A helical surface that mixes leucines and isoleucines with arginines and lysines poses a double problem: a partner must cover the hydrocarbon while leaving the charges solvated or paired. Such a surface, on a reverse transcriptase sequence from Lasius, was the target of a 78-residue minibinder. All structures and changes in binding were computed, not measured.

Target sequence: MTLYRLKVCRRFLPTSVRKTLVVSLINPLIDYACLVYSSLTKEQNLKIQRAYNSCVRMIFDVKREEHISPYYSRLRWLKVDKKREYLFGVFIHRLLQSERPSYLSDKLTHRSYLGVRTTRVSNQLLALPQCRTETYKKSFAYTAAKYWNQLPATLRDQPSSPLFRNALYNHLVDKTQ

Starting binder: DDDDDEEALEELEKLLKKASKLPKSLKKFKKMSKKIIKALKKLVKGDDDDDEESEKGIKKYVKGIFKIAKAIIKVIKQ

A model of the two together, with the target as the first chain:
């Protein structure tokens, strides 16, 4: 957002200012809703996505009949489902780097640490706990390891949190195009 | 005038940074929206003949965004 654009468009907010207001006021709420996704019903999660769509429509004055997805692409914003994937990946990376809180990090084990036969490529992979049931497959340990192992190796090898966040975000945005 | 514009921009940036930290109550959210509207009015101030019209546009947009934010908060807190 630039001051000169705001001064020139005195009667109406420019799209850059509208975007900034949504980023500041709405995006933190969307991100929080993504973190508590399992506590929400399917209908509640649809309401969250529709609310986000309404914000994007307000940025560009998008007509009701027009598809919204091209505007997400213009903004390089993730819809709610991809935001959940993004936030989960960021959480896993931070957990692996900081090893805190220990009750969660203790559930994650690198394959190289177990003394299992590994290659250099596989040393950043997480061990998948043995799983006999669908209920266990939904556990944090299994879900986190499965998600982490499906990321490109270049992302797993990035120790820098800011660089990992940026690379993961772009990876997910590029997948949806 | 440039000094006034810089102060208004700094005030808006502080408000947006505070707002991004997820207010704990809808009451704080409503109070924040009034402050944001005031800050935006300072930034667009300068045309005497259209001050009321620019105020309506700013209010409409900000109030619309806060209405959506309120709806999201209600879904999350249920």
């Amino acid at each position: 957002m630039t001051l000169y654009r705001l001064k020139v468009c005195r009667r109406f907010l420019p799209t850059s200012v509208r975007k900034t207001l949504v980023v500041s006021l709405i995006n933190p709420l969307i991100d929080y809703a993504c973190l508590v996704y399992s506590s929400l019903t399917k209908e509640q999660n649809l309401k969250i996505q529709r609310a986000y769509n309404s914000c994007v429509r307000m940025i560009f004055d998008v007509k009701r009949e027009e598809h919204i997805s091209p505007y997400y692409s213009r903004l390089r914003w993730l819809k709610v489902d991809k935001k959940r994937e993004y936030l989960f990946g960021v959480f896993i990376h931070r957990l692996l780097q900081s090893e805190r809180p220990s009750y969660l990090s203790d559930k994650l084990t690198h394959r190289s640490y177990l003394g299992v036969r590994t290659t250099r490529v596989s040393n950043q992979l997480l061990a998948l706990p043995q799983c006999r049931t669908e209920t266990y497959k939904k556990s944090f340990a299994y879900t986190a390891a499965k998600y982490w192992n499906q990321l490109p190796a270049t992302l797993r090898d990035q120790p820098s949190s800011p660089l990992f966040r940026n690379a993961l975000y772009n990876h997910l945005v590029d997948k949806t195009q | 005038d440039d000094d006034d514009d810089e102060e208004a921009l700094e005030e808006l940036e502080k408000l947006l940074k505070k707002a991004s930290k997820l207010p704990k109550s809808l009451k704080k959210f409503k109070k924040m929206s009034k402050k944001i509207i005031k800050a935006l009015k300072k930034l667009v101030k300068g045309d005497d003949d259209d001050d009321e019209e620019s105020e309506k546009g700013i209010k409409k947009y900000v109030k619309g965004i806060f209405k959506i934010a309120k709806a999201i908060i209600k879904v999350i807190k249920q």

The binder's third helix laid Y61, I65, I68, I72, V75 and I76 along the site, with further contacts from the other two helices. Each mutant was compared with its parent sequence, the best design up to that point.

Benchmarked against the parent sequence, the E53Y/I68F mutant ranked lower for predicted binding. In helix 3, Y53 reached target F12, but F68 lost target A51 while keeping target S54 and C55. Binder Y61 rearranged its hydrogen bonds and left target L21, and binder I72 left target I48, suggesting that the added bulk disturbed the seating of the helix.

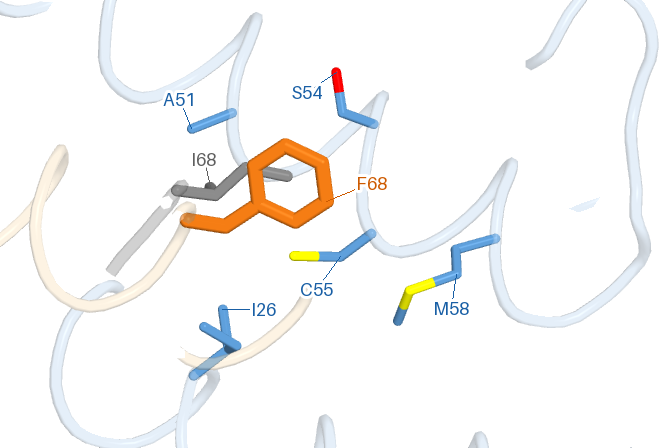
I68F beside target I26, A51, S54, C55 and M58, with the old side chain gray, the new one orange and target residues blue. Each close-up shows one of several predicted models, with close polar atoms joined by dashes; the description keeps to bonds found in a majority of the models.

Next to the parent sequence, the S20F/G46D/D47Q mutant was predicted to bind about equally well. Position 20 in helix 1 exchanged target S24 for P28, while the two loop positions made little contact. The binder shifted, gaining target F12 but losing the salt bridge from its D5 to target K7, so gains and losses may have cancelled.

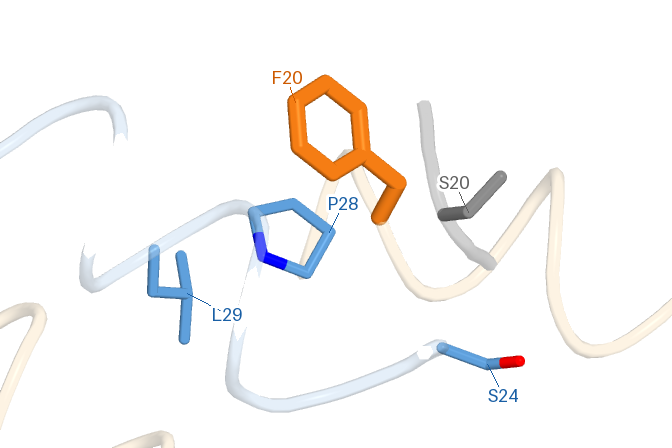
S20F beside target S24, P28 and L29.

L12A with D50K was likely a setback. The helix 1 leucine had only grazed target M1, and neither new residue held a contact. The binder nevertheless moved, parting its D5 from target K7 and its L16 from target S24, which pointed to an indirect effect.

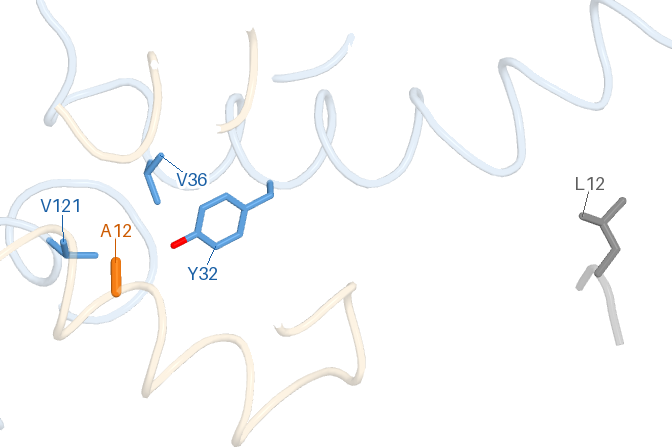
L12A near target Y32, V36 and V121, with the old binder superimposed on the new pose.

With G57A, Y61F and V75I, the modelled complex seemed more tightly bound, and this mutant became the parent sequence. All three lay in helix 3. F61 kept tyrosine's contacts with target L13, R18, L21 and M58, giving up the hydrogen bond to the R18 backbone. I75, one carbon larger than valine, added target L40 to Q44, K47 and I48, and A57 brushed target L13. Fuller nonpolar burial was a plausible cause, though no single mutation could be credited.

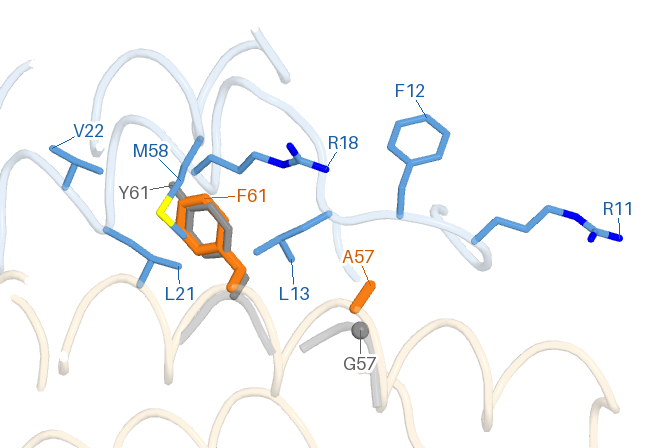
Y61F and G57A among target L13, R18, L21 and M58.

L16H and F66Y in the binder were expected to lower affinity for the target. In helix 1, L16 had rested against target L21 and S24, whereas histidine met target V23. In helix 3, Y66 lost phenylalanine's contact with target L25. Both mutations added polarity, which probably suited this leucine patch poorly.

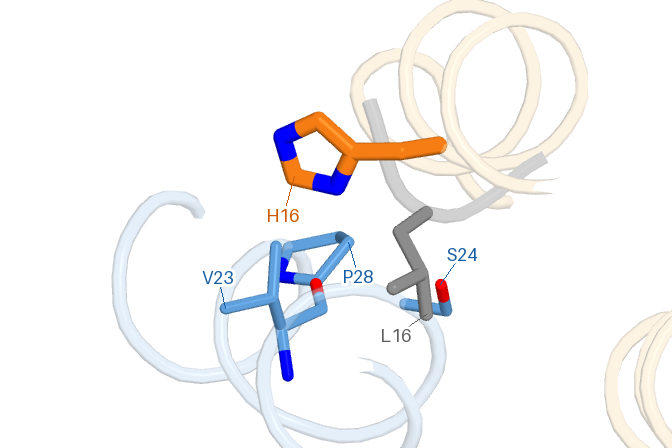
L16H near target V23, S24 and P28, with the old binder superimposed on the new pose.

All told, the D5W/G64F/I76M mutant was computed to bind more weakly. W5 traded a salt bridge with target K7 for contact with target F140, and M76 kept target Y32 and A33. F64 covered target S54, C55 and M58, but the binder shifted, and its I65, F66 and I68 lost target M58, L25 and S54, respectively. The ring at 64 may have displaced its neighbours.

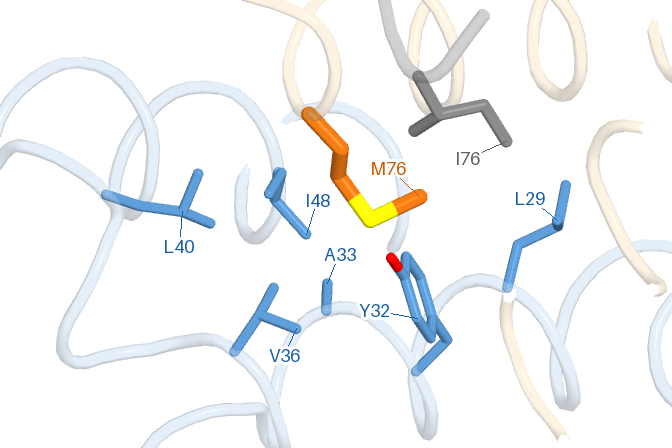
I76M among target L29, Y32, A33, V36, L40 and I48.

Set against the parent sequence, the L16Y/D50R mutant ranked lower for predicted binding. Y16 lost target L21 and S24, and the charge reversal in the loop removed D50's salt bridge with target R11, a residue that arginine would tend to repel. In the shifted pose, a new bridge from binder E53 to target R5 apparently did not compensate.

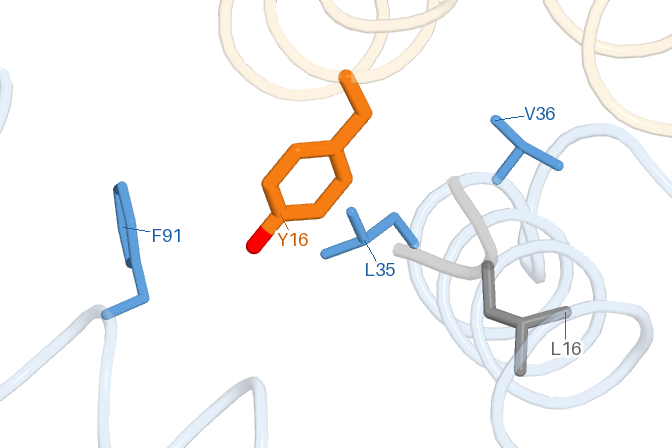
L16Y near target L35, V36 and F91, with the old binder superimposed on the new pose.

Next to the parent sequence, the L9V/I75K mutant was predicted to bind far worse. The shorter V9 in helix 1 scarcely reached target L3. K75 kept only target K47, losing L40, Q44 and I48, and binder I72 also lost target I48. Replacing a branched hydrocarbon with a positive charge beside a target lysine was a plausible cost, although it was not tested alone.

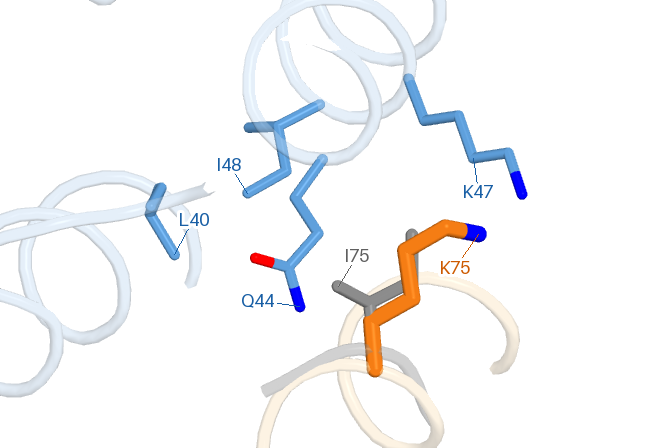
I75K beside target L40, Q44, K47 and I48.

G64Y with I72W was likely a major setback. The mutant could not be placed reliably, so its contacts were unknown. In the parent sequence, G64 had skimmed target M58, and I72 had fitted among target L29, I48 and A51. Two large rings on this face of helix 3 may have exceeded the available room.

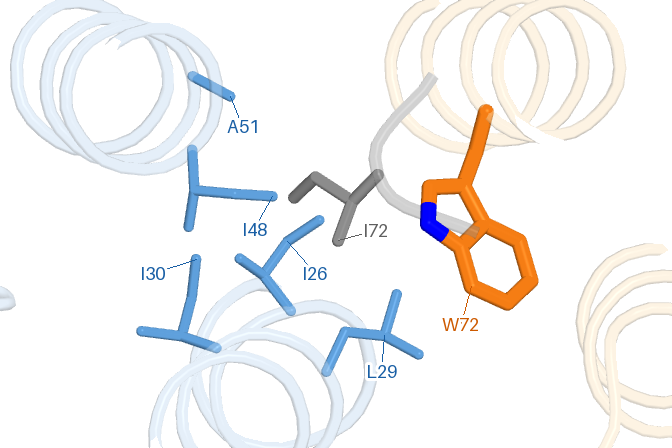
I72W near target I26, L29, I30, I48 and A51, with the mutant superimposed on the earlier design's pose.

With G64I and I76F, the modelled complex seemed more loosely bound. I64 engaged target M58, and F76 retained target Y32 and A33. Between them, however, binder I68, I72 and I75 lost target S54, I48 and K47, respectively, as though the larger side chains had propped the helix away.

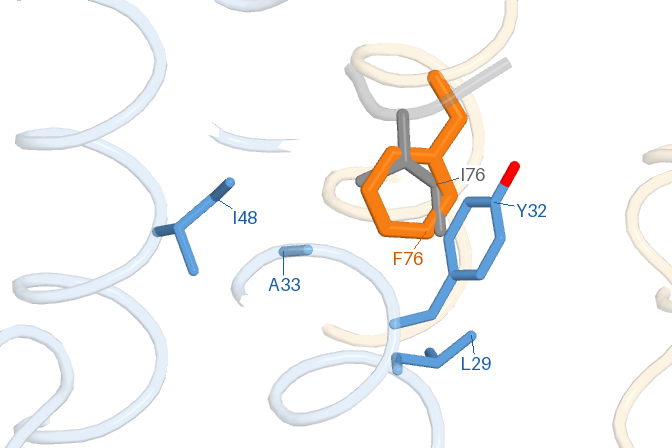
I76F beside target L29, Y32, A33 and I48.

L16Y and S54Y were expected to reduce affinity. As the binder shifted, Y16 left target L21 and S24 for L35, L87 and F91, hydrogen bonding to the L87 backbone. Y54 in helix 3 exchanged a hydrogen bond to the backbone of target R10 for contact with target F12, and binder F66 lost target L25. The new contacts appeared to be worth less than the old.

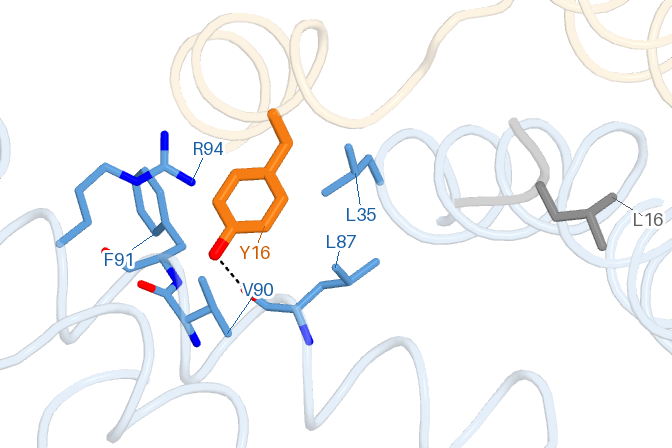
L16Y near target L35, L87 and F91, with the old binder superimposed on the new pose.

Overall, the P23L/S33Q mutant was computed to bind more strongly, and it became the parent sequence. In helix 1, P23 had touched target L29, whereas L23 lay against target L25. Position 33 in helix 2 had no lasting contact before or after. Leucine may have improved the packing, and both new residues generally favour helices more than those they replaced, but these effects were not separated.

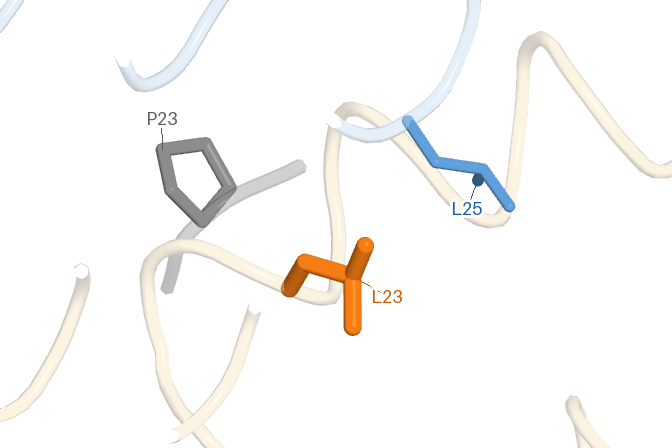
P23L beside target L25, with the old binder superimposed on the new pose.

Benchmarked against this parent sequence, the D4E/S54M mutant ranked about equally for predicted binding and was not kept. Position 4 in helix 1 stayed acidic and out of contact, while M54, like serine, only grazed target R10 and R11.

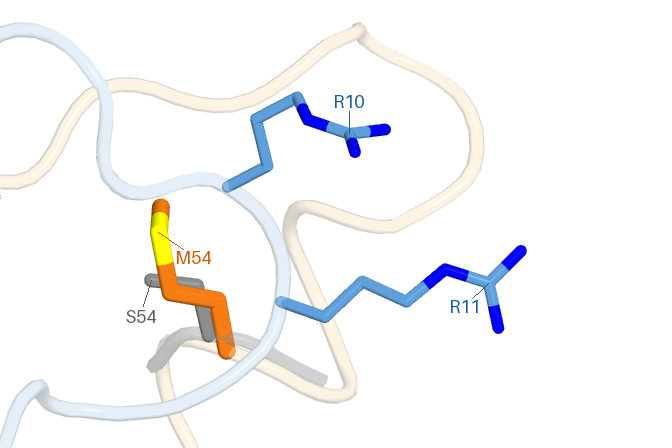
S54M beside target R10 and R11.

Next to the same parent sequence, the A39V/S54M mutant was predicted to bind about as well. Position 39 in helix 2 remained off the interface. Here M54 settled against target R11 and F12, yet the added contact brought no evident net benefit.

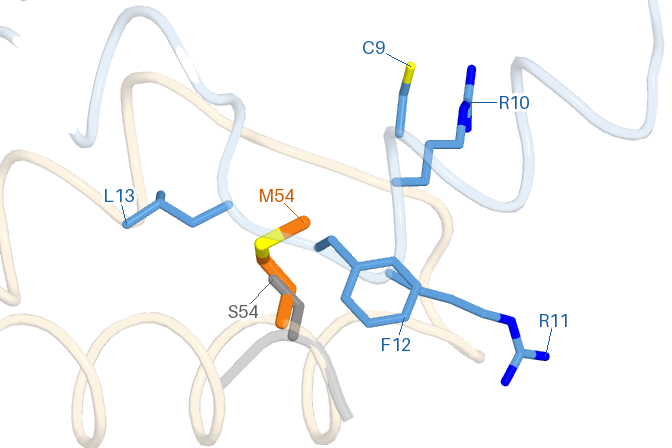
S54M among target C9, R10, R11, F12 and L13.

The combination of L40S, F61R and F66R was likely a severe setback. No dependable pose emerged. Binder L40 in helix 2 had covered target L21, binder F61 had nested among target L13, R18, L21 and M58, and binder F66 had covered target L25. Serine and two arginines presumably removed much of this nonpolar packing while bringing positive charge toward target R18.

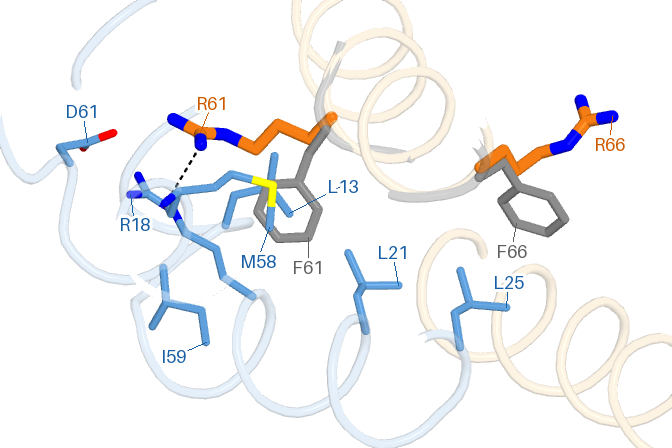
F61R and F66R with target L13, R18, L21, L25 and M58.

With F29N and S54M, the modelled complex seemed more tightly bound, and both mutations were carried forward. M54 lay against target F12, where serine had only brushed target R10 and R11. Loop position 29 held no contact in either form. Because M54 had already reached target F12 without a gain, the contacts did not explain the result. Asparagine may have suited the loop, alone or in concert with M54.

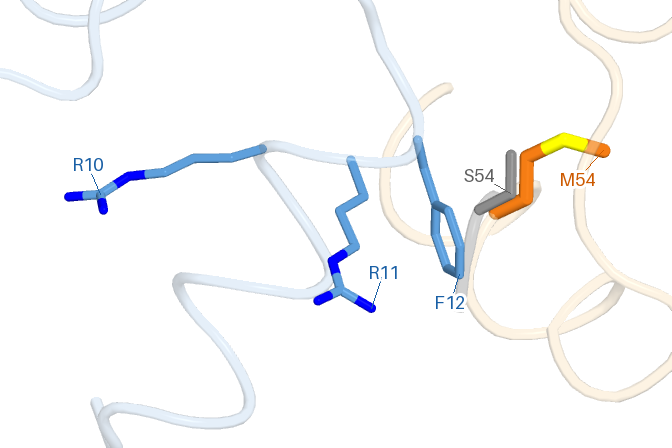
S54M beside target R10, R11 and F12.

L16Y, F61V and I65F were expected to lower affinity greatly. Y16 lost target L21, S24 and L25, and V61 kept only target L13. In a shifted pose, F65 took over target R18 and L21, added V22 and C55 and kept M58, but abandoned target L25 and I26. The ring seemed to fill the vacancy left at binder position 61 at the expense of its own site.

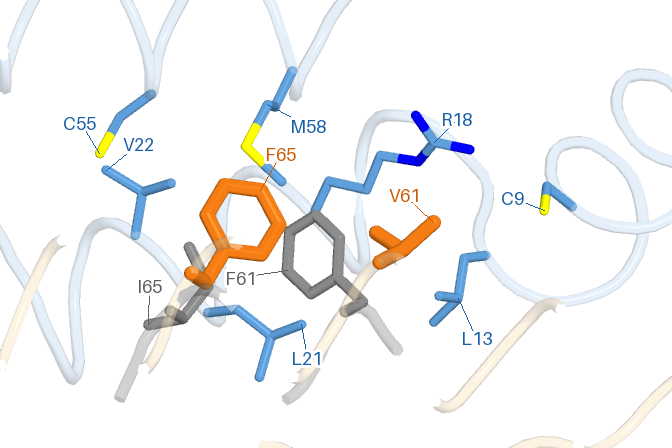
I65F and F61V among target L13, R18, L21, V22, C55 and M58.

The best design combined P23L, F29N, S33Q, S54M, G57A, Y61F and V75I. It ranked far above the start for predicted binding, and its interface was modelled with confidence.

Final binder: DDDDDEEALEELEKLLKKASKLLKSLKKNKKMQKKIIKALKKLVKGDDDDDEEMEKAIKKFVKGIFKIAKAIIKIIKQ

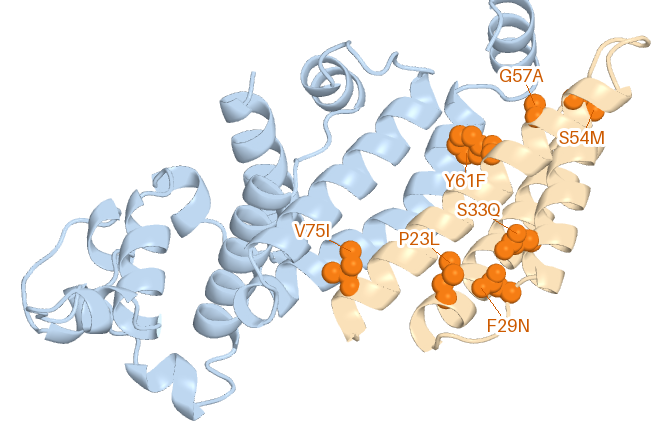
The final complex, with the target pale blue, the binder pale orange and side chains that differ from the start as orange spheres.

The predictions favoured a closely fitted nonpolar stripe on binder helix 3. It comprised phenylalanine at 61 against target L13, R18, L21 and M58, followed by isoleucines at 65, 68, 72, 75 and 76, which covered the target from L25 and I26 past A51 and I48 to Y32 and A33. Alongside it, binder L16, L23 and F66 gathered around target L25. Methionine at binder position 54 could reach target F12, though that contact did not ensure a gain.

Since mutations always came in groups, the liabilities were inferred from combinations. The predictions disfavoured mutants with positive charge at binder positions 50, 61, 66 or 75, histidine or tyrosine at 16, a large residue in place of G64, or aromatic rings in place of the isoleucines at 65, 68, 72 or 76. Along helix 3, they favoured modest nonpolar changes that preserved the packing of neighbouring residues.